The target is arsenate reductase from Streptomyces.

Target sequence: MEDGFSRTVGGMEIWINPACSKCRSAIELLDAEGADYTVRRYLEDVPSEDEIRDVLERLGLEPWDITRTQEAVAKELGVKEWPRDESSRDRWVKALAEHPKLIQRPIITADDGTAVVGRTDEAVRDAASRVES

Starting binder sequence: NFMSKELRKKYEKLKRILRRRMKKASKKELDELFDLIEEFLYYRNVAKDDEKASATWDRIQDYQDKFPSEIGSMERLFDEVID

Predicted structure:
């Protein structure tokens, strides 16, 4: 509220791992585009299963589409052997919530409520162009 | 070298597949990708350094993003050939 309104609450949100170069690149691009966004450090502020389901719906993806299967914990869990179907969806979501290192990043929820996995400049620019109508 | 005979054989097979698929990549780009794959296998299998393995995997995926129609899914290639 101080110094007037410069950003809208509930604009873009980006799930960040600061150690990830793709996350840093996405932030740099959003800043260059003048985008309004908030940061979620999802390894510290871990998303719930419901938040993960909500993000997957906004992405139009399944949980196995955003699982980093080459992480050590993915191998320990044996996710490679898990079915990728409706009956297994909750199992995958639970794994992502319990082991947030599995979550592919960055995830950008655009102002219009859709989301992208922001791993290319094109995807990040596209998300920044999506405004509430 | 840190690779067992078995892992070396799988790694060489993966390189052959990538060479065959990545017709648009330069020799330098292929060699850089192969070095990243070797580095990833070291961090994941030997050093057990999850943070560095994860970061190196992101660099490998940059090549997937750069050559998407040729590489397809690097995760699937690893699952089928290495793991």
């Amino acid at each position: 509220m101080e110094d007037g309104f410069s950003r809208t609450v509930g604009g873009m949100e980006i799930w960040i791992n600061p150690a990830c170069s793709k996350c840093r690149s996405a932030i740099e691009l959003l800043d260059a585009e003048g985008a309004d966004y908030t940061v979620r450090r999802y390894l510290e502020d871990v998303p719930s299963e419901d938040e993960i389901r909500d993000v997957l719906e906004r992405l139009g993806l399944e949980p196995w589409d955003i699982t980093r299967t080459q992480e050590a914990v993915a191998k320990e869990l044996g996710v490679k052997e898990w079915p990728r179907d409706e009956s297994s969806r909750d199992r995958w979501v639970k794994a992502l919530a319990e082991h947030p290192k599995l979550i592919q990043r960055p995830i950008i929820t655009a102002d219009d409520g859709t989301a992208v996995v922001g791993r290319t400049d094109e995807a990040v620019r596209d998300a920044a162009s999506r405004v509430e109508s | 070298n840190f690779m067992s005979k078995e892992l070396r054989k799988k790694y060489e097979k993966l390189k052959r597949i990538l060479r065959r698929r990545m017709k648009k990549a330069s020799k330098k780009e292929l060699d850089e990708l192969f070095d990243l794959i070797e580095e990833f296998l070291y961090y994941r299998n030997v050093a057990k350094d999850d943070e560095k393995a994860s970061a190196t995997w992101d660099r490998i995926q940059d090549y997937q993003d750069k050559f998407p129609s040729e590489i397809g899914s690097m995760e699937r290639l690893f699952d089928e050939v290495i793991d």

No experimental data stand behind these structures or binding outcomes; all are computed predictions.

## Mutant 1: D58W

Problem: Is the D58W mutant predicted to bind the target more tightly than the starting design?

Solution: No, far less tightly. D58, on the binder's third helix, forms salt bridges with the target's R68, R105 and R119. Tryptophan removes the negative charge and adds a bulky ring, and the mutant finds no reliable docking position. Either change could be responsible.

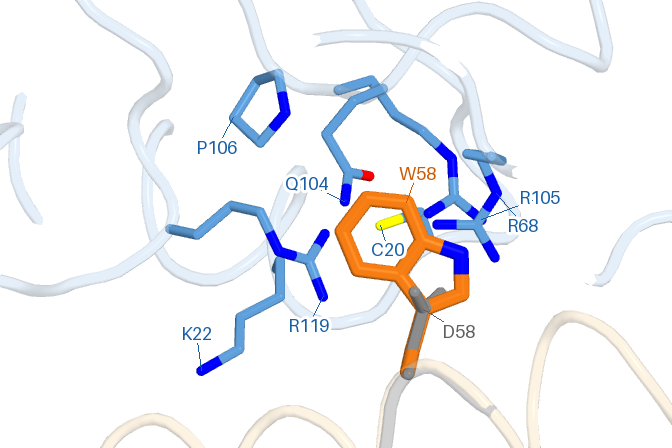
D58W laid onto the starting pose near target R68, R105 and R119, with the old side chain gray, the new one orange and target residues blue. Throughout, dashed lines are the polar contacts of just the one model drawn; only those that persist from model to model count as bonds in the text.

## Mutant 2: D58Y

Problem: My colleague expects D58Y to bind more poorly than the starting design. Do the predictions agree?

Solution: Yes, predicted binding is much poorer, and the complex cannot be modelled with confidence. Tyrosine can hydrogen bond through its hydroxyl, but a large neutral ring is probably a poor substitute for a compact carboxylate among three target arginines.

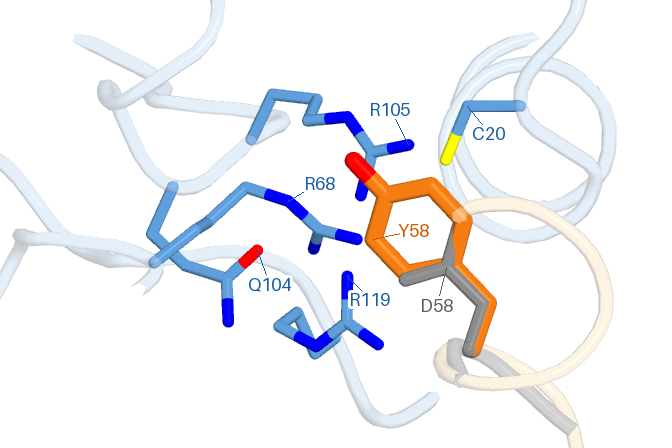
D58Y overlaid on the starting pose, beside target R68, R105 and R119.

## Mutant 3: D58S

Problem: For D58S, in which direction does predicted binding move, if at all?

Solution: Sharply downward. Serine is small and polar, yet no dependable pose emerges. Bulk alone therefore cannot explain the results at this position, and losing the aspartate's salt bridges is the likelier common cause.

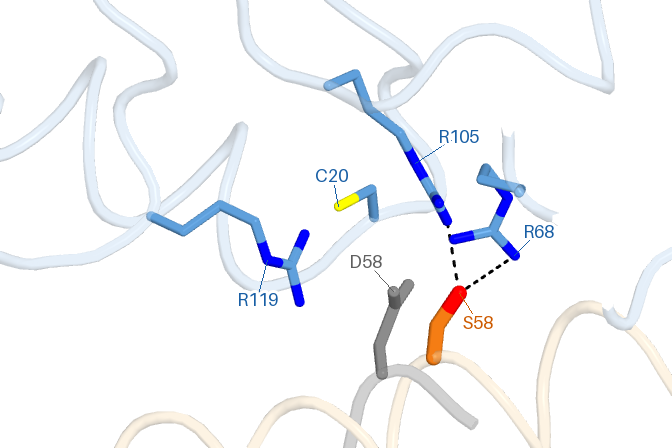
D58S with target R68, R105 and R119.

## Mutant 4: E51D

Problem: Does modelled binding survive E51D intact?

Solution: Yes, it is about the same. E51, on the binder's third helix, has no lasting contact with the target, whereas the shorter D51 forms a salt bridge with target K101. The new pair brings no clear benefit, perhaps because water competes for both charges. The swap is not kept.

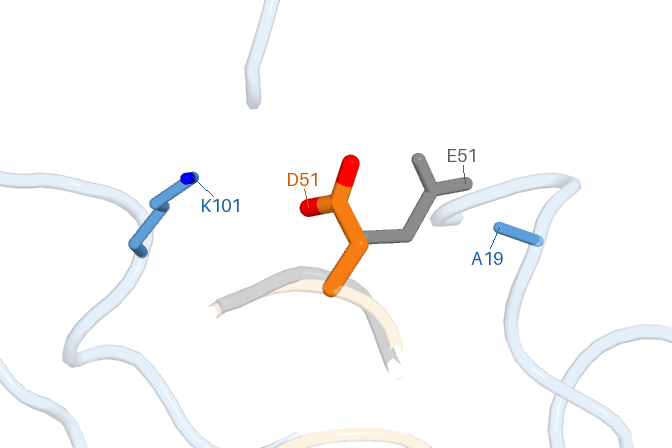
E51D near target A19 and K101.

## Mutant 5: W57P

Problem: Is W57P expected to bind more tightly than the starting design?

Solution: No, much less tightly. Binder W57 rests against target Q70, and with proline there the binder has no convincing placement. Proline removes the aromatic surface and lacks the backbone NH that a helix needs, so it may also distort the third helix right beside D58.

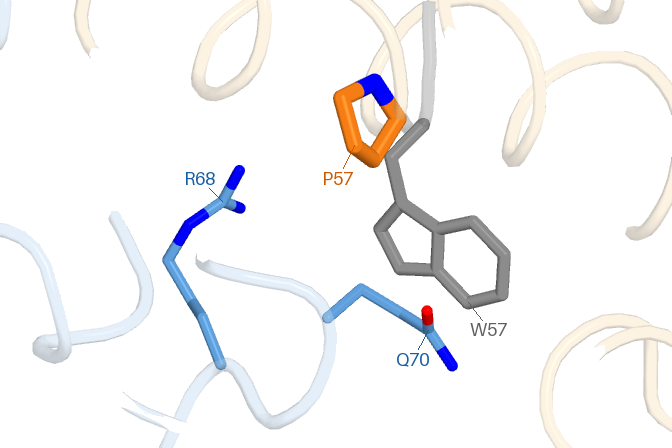
W57P beside target R68 and Q70.

## Mutant 6: D58N

Problem: Is it true, as my colleague thinks, that D58N is predicted to bind more poorly than the starting design?

Solution: Yes, and by a wide margin. Asparagine has nearly the size and shape of aspartate but no charge, and the salt-bridged arrangement gives way to an uncertain pose. This is the clearest sign that the target's arginines call for a negative charge here.

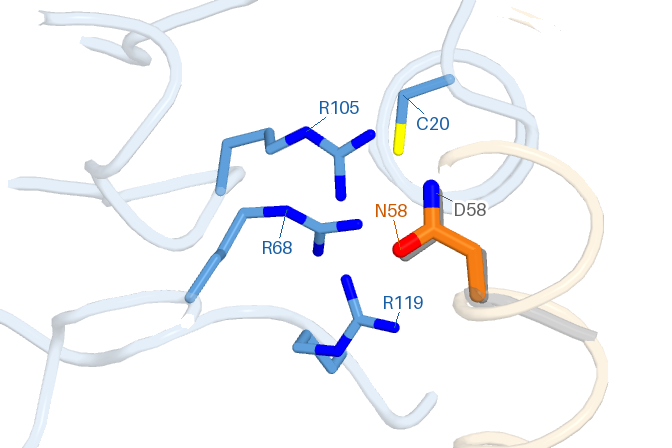
D58N superimposed on the starting pose, with target R68, R105 and R119.

## Mutant 7: D58E+Q61N

Problem: For D58E+Q61N, indicate the direction of any change in computed binding.

Solution: Steeply downward, with no trustworthy pose. Glutamate keeps the charge at binder position 58 but extends it by one carbon. Asparagine shortens binder Q61, which hydrogen bonds to target Q104 and R119 from one helical turn away. Side-chain length may matter in this network, but neither swap can be blamed separately.

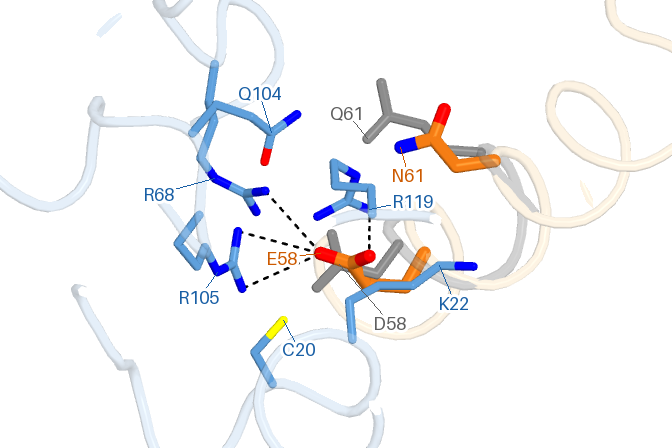
D58E+Q61N among target R68, Q104, R105 and R119.

## Mutant 8: S54I

Problem: Does predicted binding come through S54I intact?

Solution: No, it weakens. S54, on the binder's third helix, hydrogen bonds to target R68 and E71 through its side chain and to R68 through its backbone. Isoleucine trades these bonds for packing against target Q70 and E71.

Other contacts shift too. Target R119 pairs with binder D65 instead of D58, binder D50 settles against target A72, and binder R44 nears the like-charged target K80. A small hydroxyl seems to suit this polar spot better than a branched hydrocarbon.

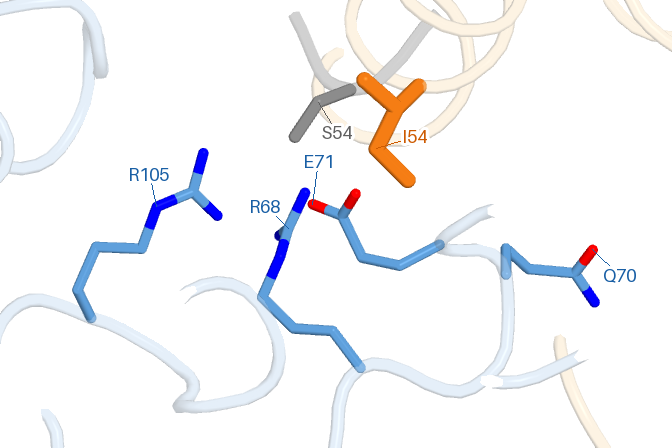
S54I with target R68, Q70, E71 and R105.

## Mutant 9: N45D

Problem: Does N45D bind more tightly than the starting design in the predictions?

Solution: No, about as tightly. Position 45 lies on the binder's second helix, and neither asparagine nor aspartate holds a steady contact with the target. The added charge appears to find no partner, and the starting design remains the best so far.

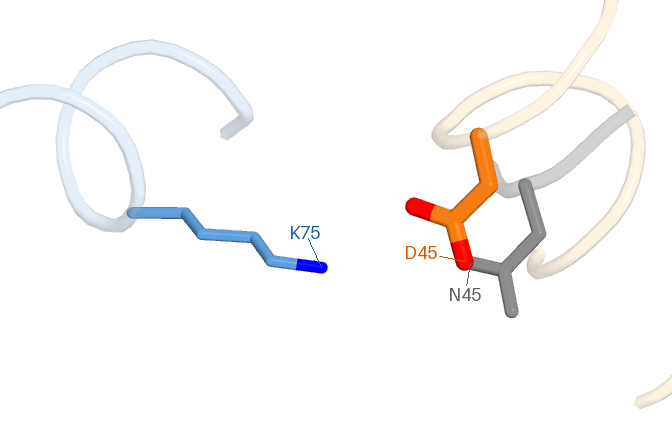
N45D and target K75.

## Mutant 10: E75D

Problem: My colleague suspects that E75D has poorer predicted binding than the best design so far. What is your opinion?

Solution: No, it is predicted to bind more strongly. E75, on the binder's fourth helix, only grazes target T69 and Q70. D75 hydrogen bonds to both the side chain and backbone of T69, and its own backbone bonds to Q70. Binder D79 also gains a bond to T69, and binder R76 packs against target R84.

The shorter side chain probably puts the carboxylate at a better distance from this target loop. E75D is carried forward.

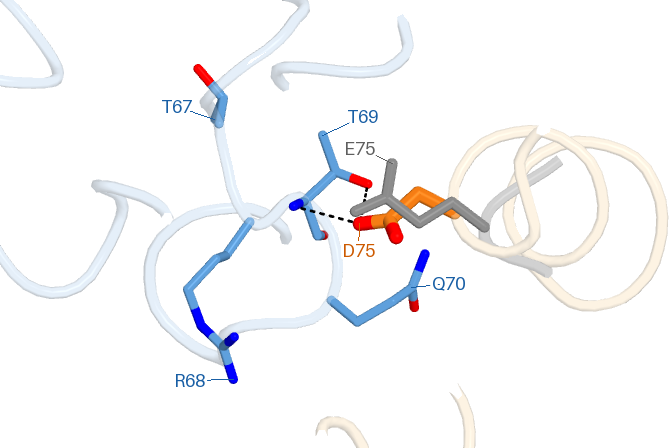
E75D beside target T67, R68, T69 and Q70.

## Mutant 11: W57F

Problem: Which way, if any, does W57F move modelled binding relative to the best design so far?

Solution: Upward: it improves. Phenylalanine packs against target Q70 as tryptophan does, while the backbone bond from binder D75 to Q70 disappears. The contacts do not explain the gain, though the smaller ring may fit more comfortably. W57F joins E75D in the best design so far.

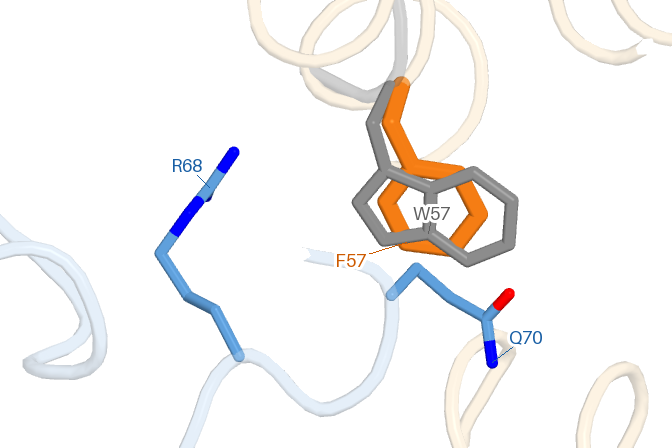
W57F next to target R68 and Q70.

## Mutant 12: Q61D+D75Y

Problem: Is binding expected to survive Q61D+D75Y intact?

Solution: No, it weakens greatly. In the best design so far, binder Q61 hydrogen bonds to target R68, Q104 and R119; D61 makes only a salt bridge with R119. Binder Y75 gives up the aspartate's bonds to target T69, instead bonding to R68 and lying against R68 and Q70.

Binder S54 also loses a hydrogen bond to R68, and binder D65 loses contact with target R119 and T120. The new contacts apparently cannot replace the old, although the share of each swap is unknown.

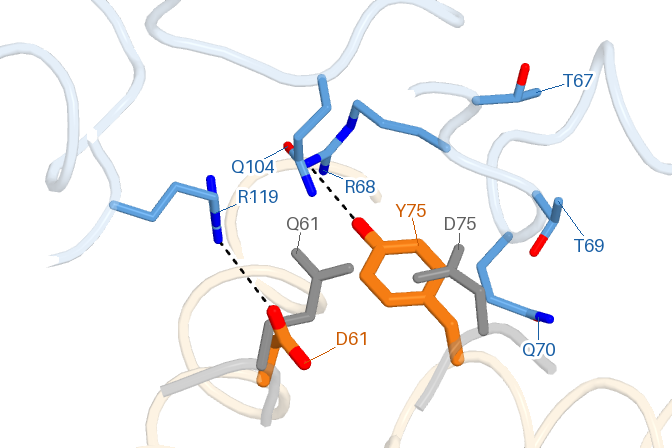
Q61D+D75Y with target R68, T69, Q70, Q104 and R119.

## Mutant 13: D65G+D75E

Problem: Is D65G+D75E computed to bind more tightly than the best design so far?

Solution: No, far less tightly. Glycine at position 65, on the binder's third helix, loses the salt bridge to target R119 and the packing against T120, and may loosen the helix. Binder E75 still reaches the backbone of target T69 but no longer its side chain. Binder S54 and Q61 lose hydrogen bonds to target R68, and Q61 also loses its bond to Q104.

Reversing the helpful E75D swap plausibly contributes, but the cost of D65G is not isolated.

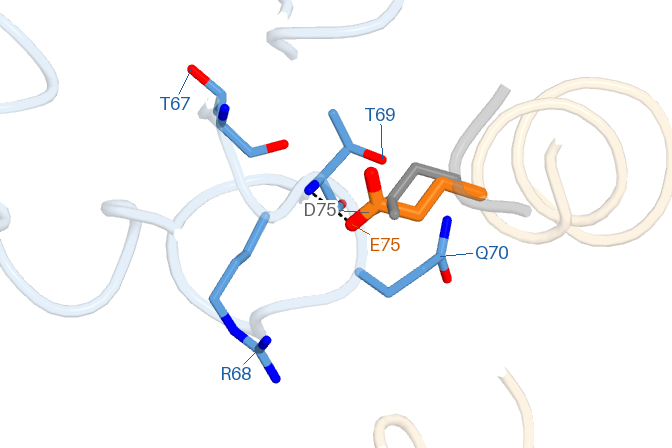
The D75E swap near target T67, R68, T69 and Q70.

## Mutant 14: F40L

Problem: Would F40L bind more poorly than the best design so far, as my colleague thinks?

Solution: No, predicted binding is comparable. F40, on the binder's second helix, just brushes target Q70, and leucine makes no persistent contact. Binder D83 gains a hydrogen bond to Q70, while the bonds from the binder's S54 backbone to target R68 and from binder Q61 to target R119 disappear. The ring seems to contribute little in this design, and the swap is not adopted.

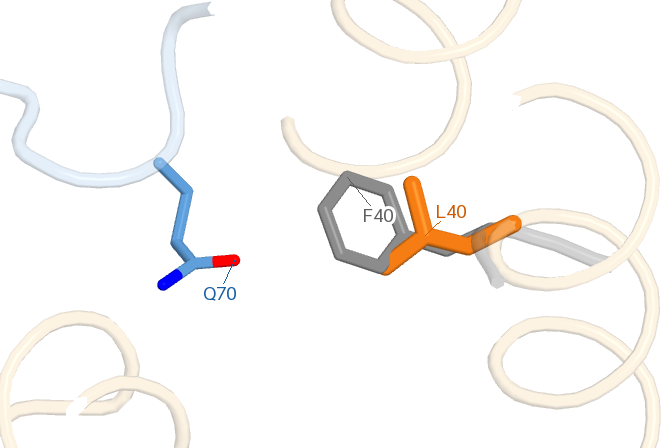
F40L and target Q70.

## Mutant 15: D62L

Problem: For D62L, what is the direction of any change in predicted binding?

Solution: Downward: it deteriorates. D62, on the binder's third helix, forms a salt bridge with target K22. Leucine packs against that lysine but cannot balance its charge, which probably explains the decline. Other contacts slip as well: binder S54 with target R68, binder Q61 with target R119, and binder D65 with target T120.

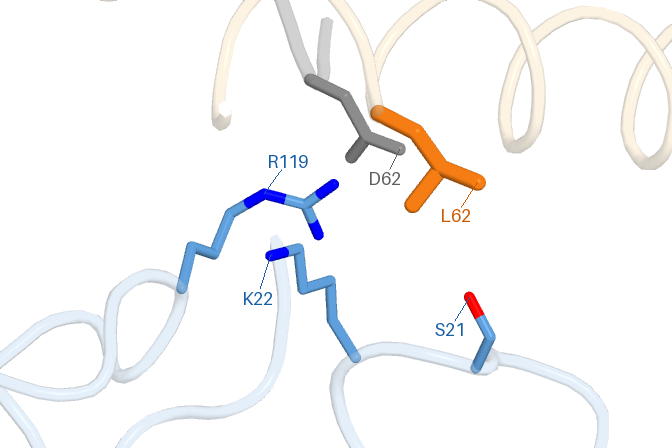
D62L near target S21, K22 and R119.

## Mutant 16: N45D+A53Q

Problem: Does computed binding hold up under N45D+A53Q?

Solution: Yes, and it improves. Binder position 45 still has no stable target contact. On the third helix, A53 has none either, but the longer Q53 reaches the backbone of target Q70 with a hydrogen bond. Binder F40 now packs against Q70, while binder R44 loses its bond to Q70 and binder D83 its salt bridge with target K75.

The Q53 bond is a plausible explanation, since N45D alone changes little in the starting design. A53Q is not tested alone, however, so the gain belongs to the pair. Both swaps are kept.

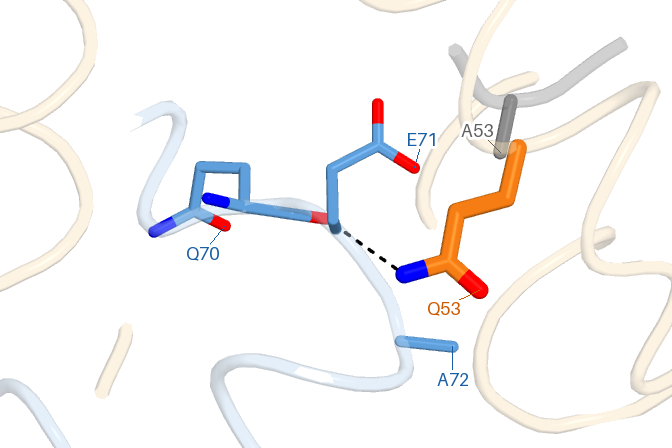
The A53Q swap beside target Q70, E71 and A72.

## Mutant 17: F57L

Problem: Is F57L predicted to bind more tightly than the best design so far?

Solution: No, less tightly. Leucine still packs against target Q70. Binder D75, however, loses its bond to the side chain of target T69, instead packing against Q70 and bonding to its backbone. A flat, moderately sized ring may support Q70 better than a branched chain does. F57 stays.

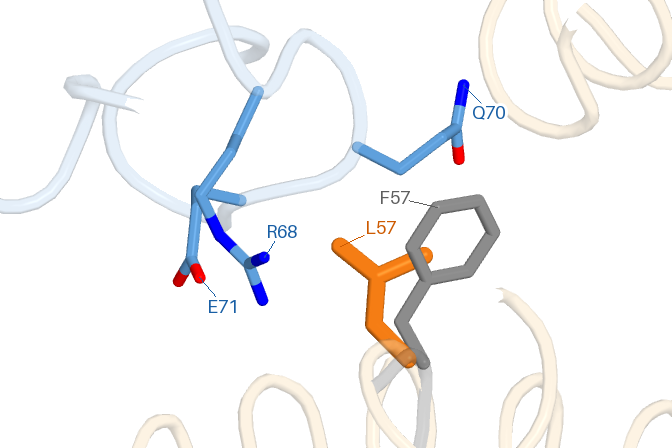
F57L with target R68, Q70 and E71.

## What the predictions favor

The best design overall carries N45D+A53Q+W57F+E75D. It has a confidently modelled interface and is predicted to bind far better than the starting design.

Final binder sequence: NFMSKELRKKYEKLKRILRRRMKKASKKELDELFDLIEEFLYYRDVAKDDEKQSATFDRIQDYQDKFPSEIGSMDRLFDEVID

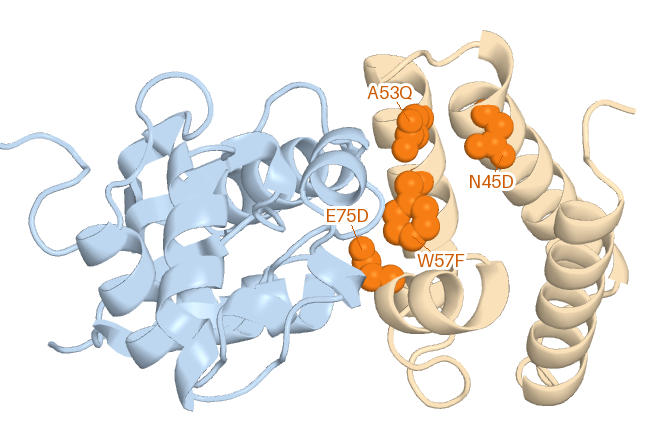
The whole final complex, with the target pale blue, the binder pale orange and the side chains that differ from the start as orange spheres.

The predictions favor acidic and polar side chains on the binder's third helix, facing the target's positive charges. D58 looks essential and pairs with target R68 and R105 in the final model. Binder D62 pairs with target K22, and binder D65 with K22 and R119. A small hydroxyl at binder position 54 suits target E71, while glutamine at 61 links target R68, Q104 and R119. The evidence for Q61 and D65 is less direct, because they change only in double mutants.

Around the target's T69 and Q70, the predictions favor a close fit: aspartate over glutamate at binder position 75, phenylalanine over tryptophan or leucine at 57, and probably glutamine at 53. Binder F78 and D79 also contact this loop but are untested. Positions 40, 45 and 51 tolerate the conservative swaps tried.

The changes to avoid, according to the predictions, are removing the charge at binder position 58, putting hydrophobic side chains at 54 or 62, and placing proline at 57.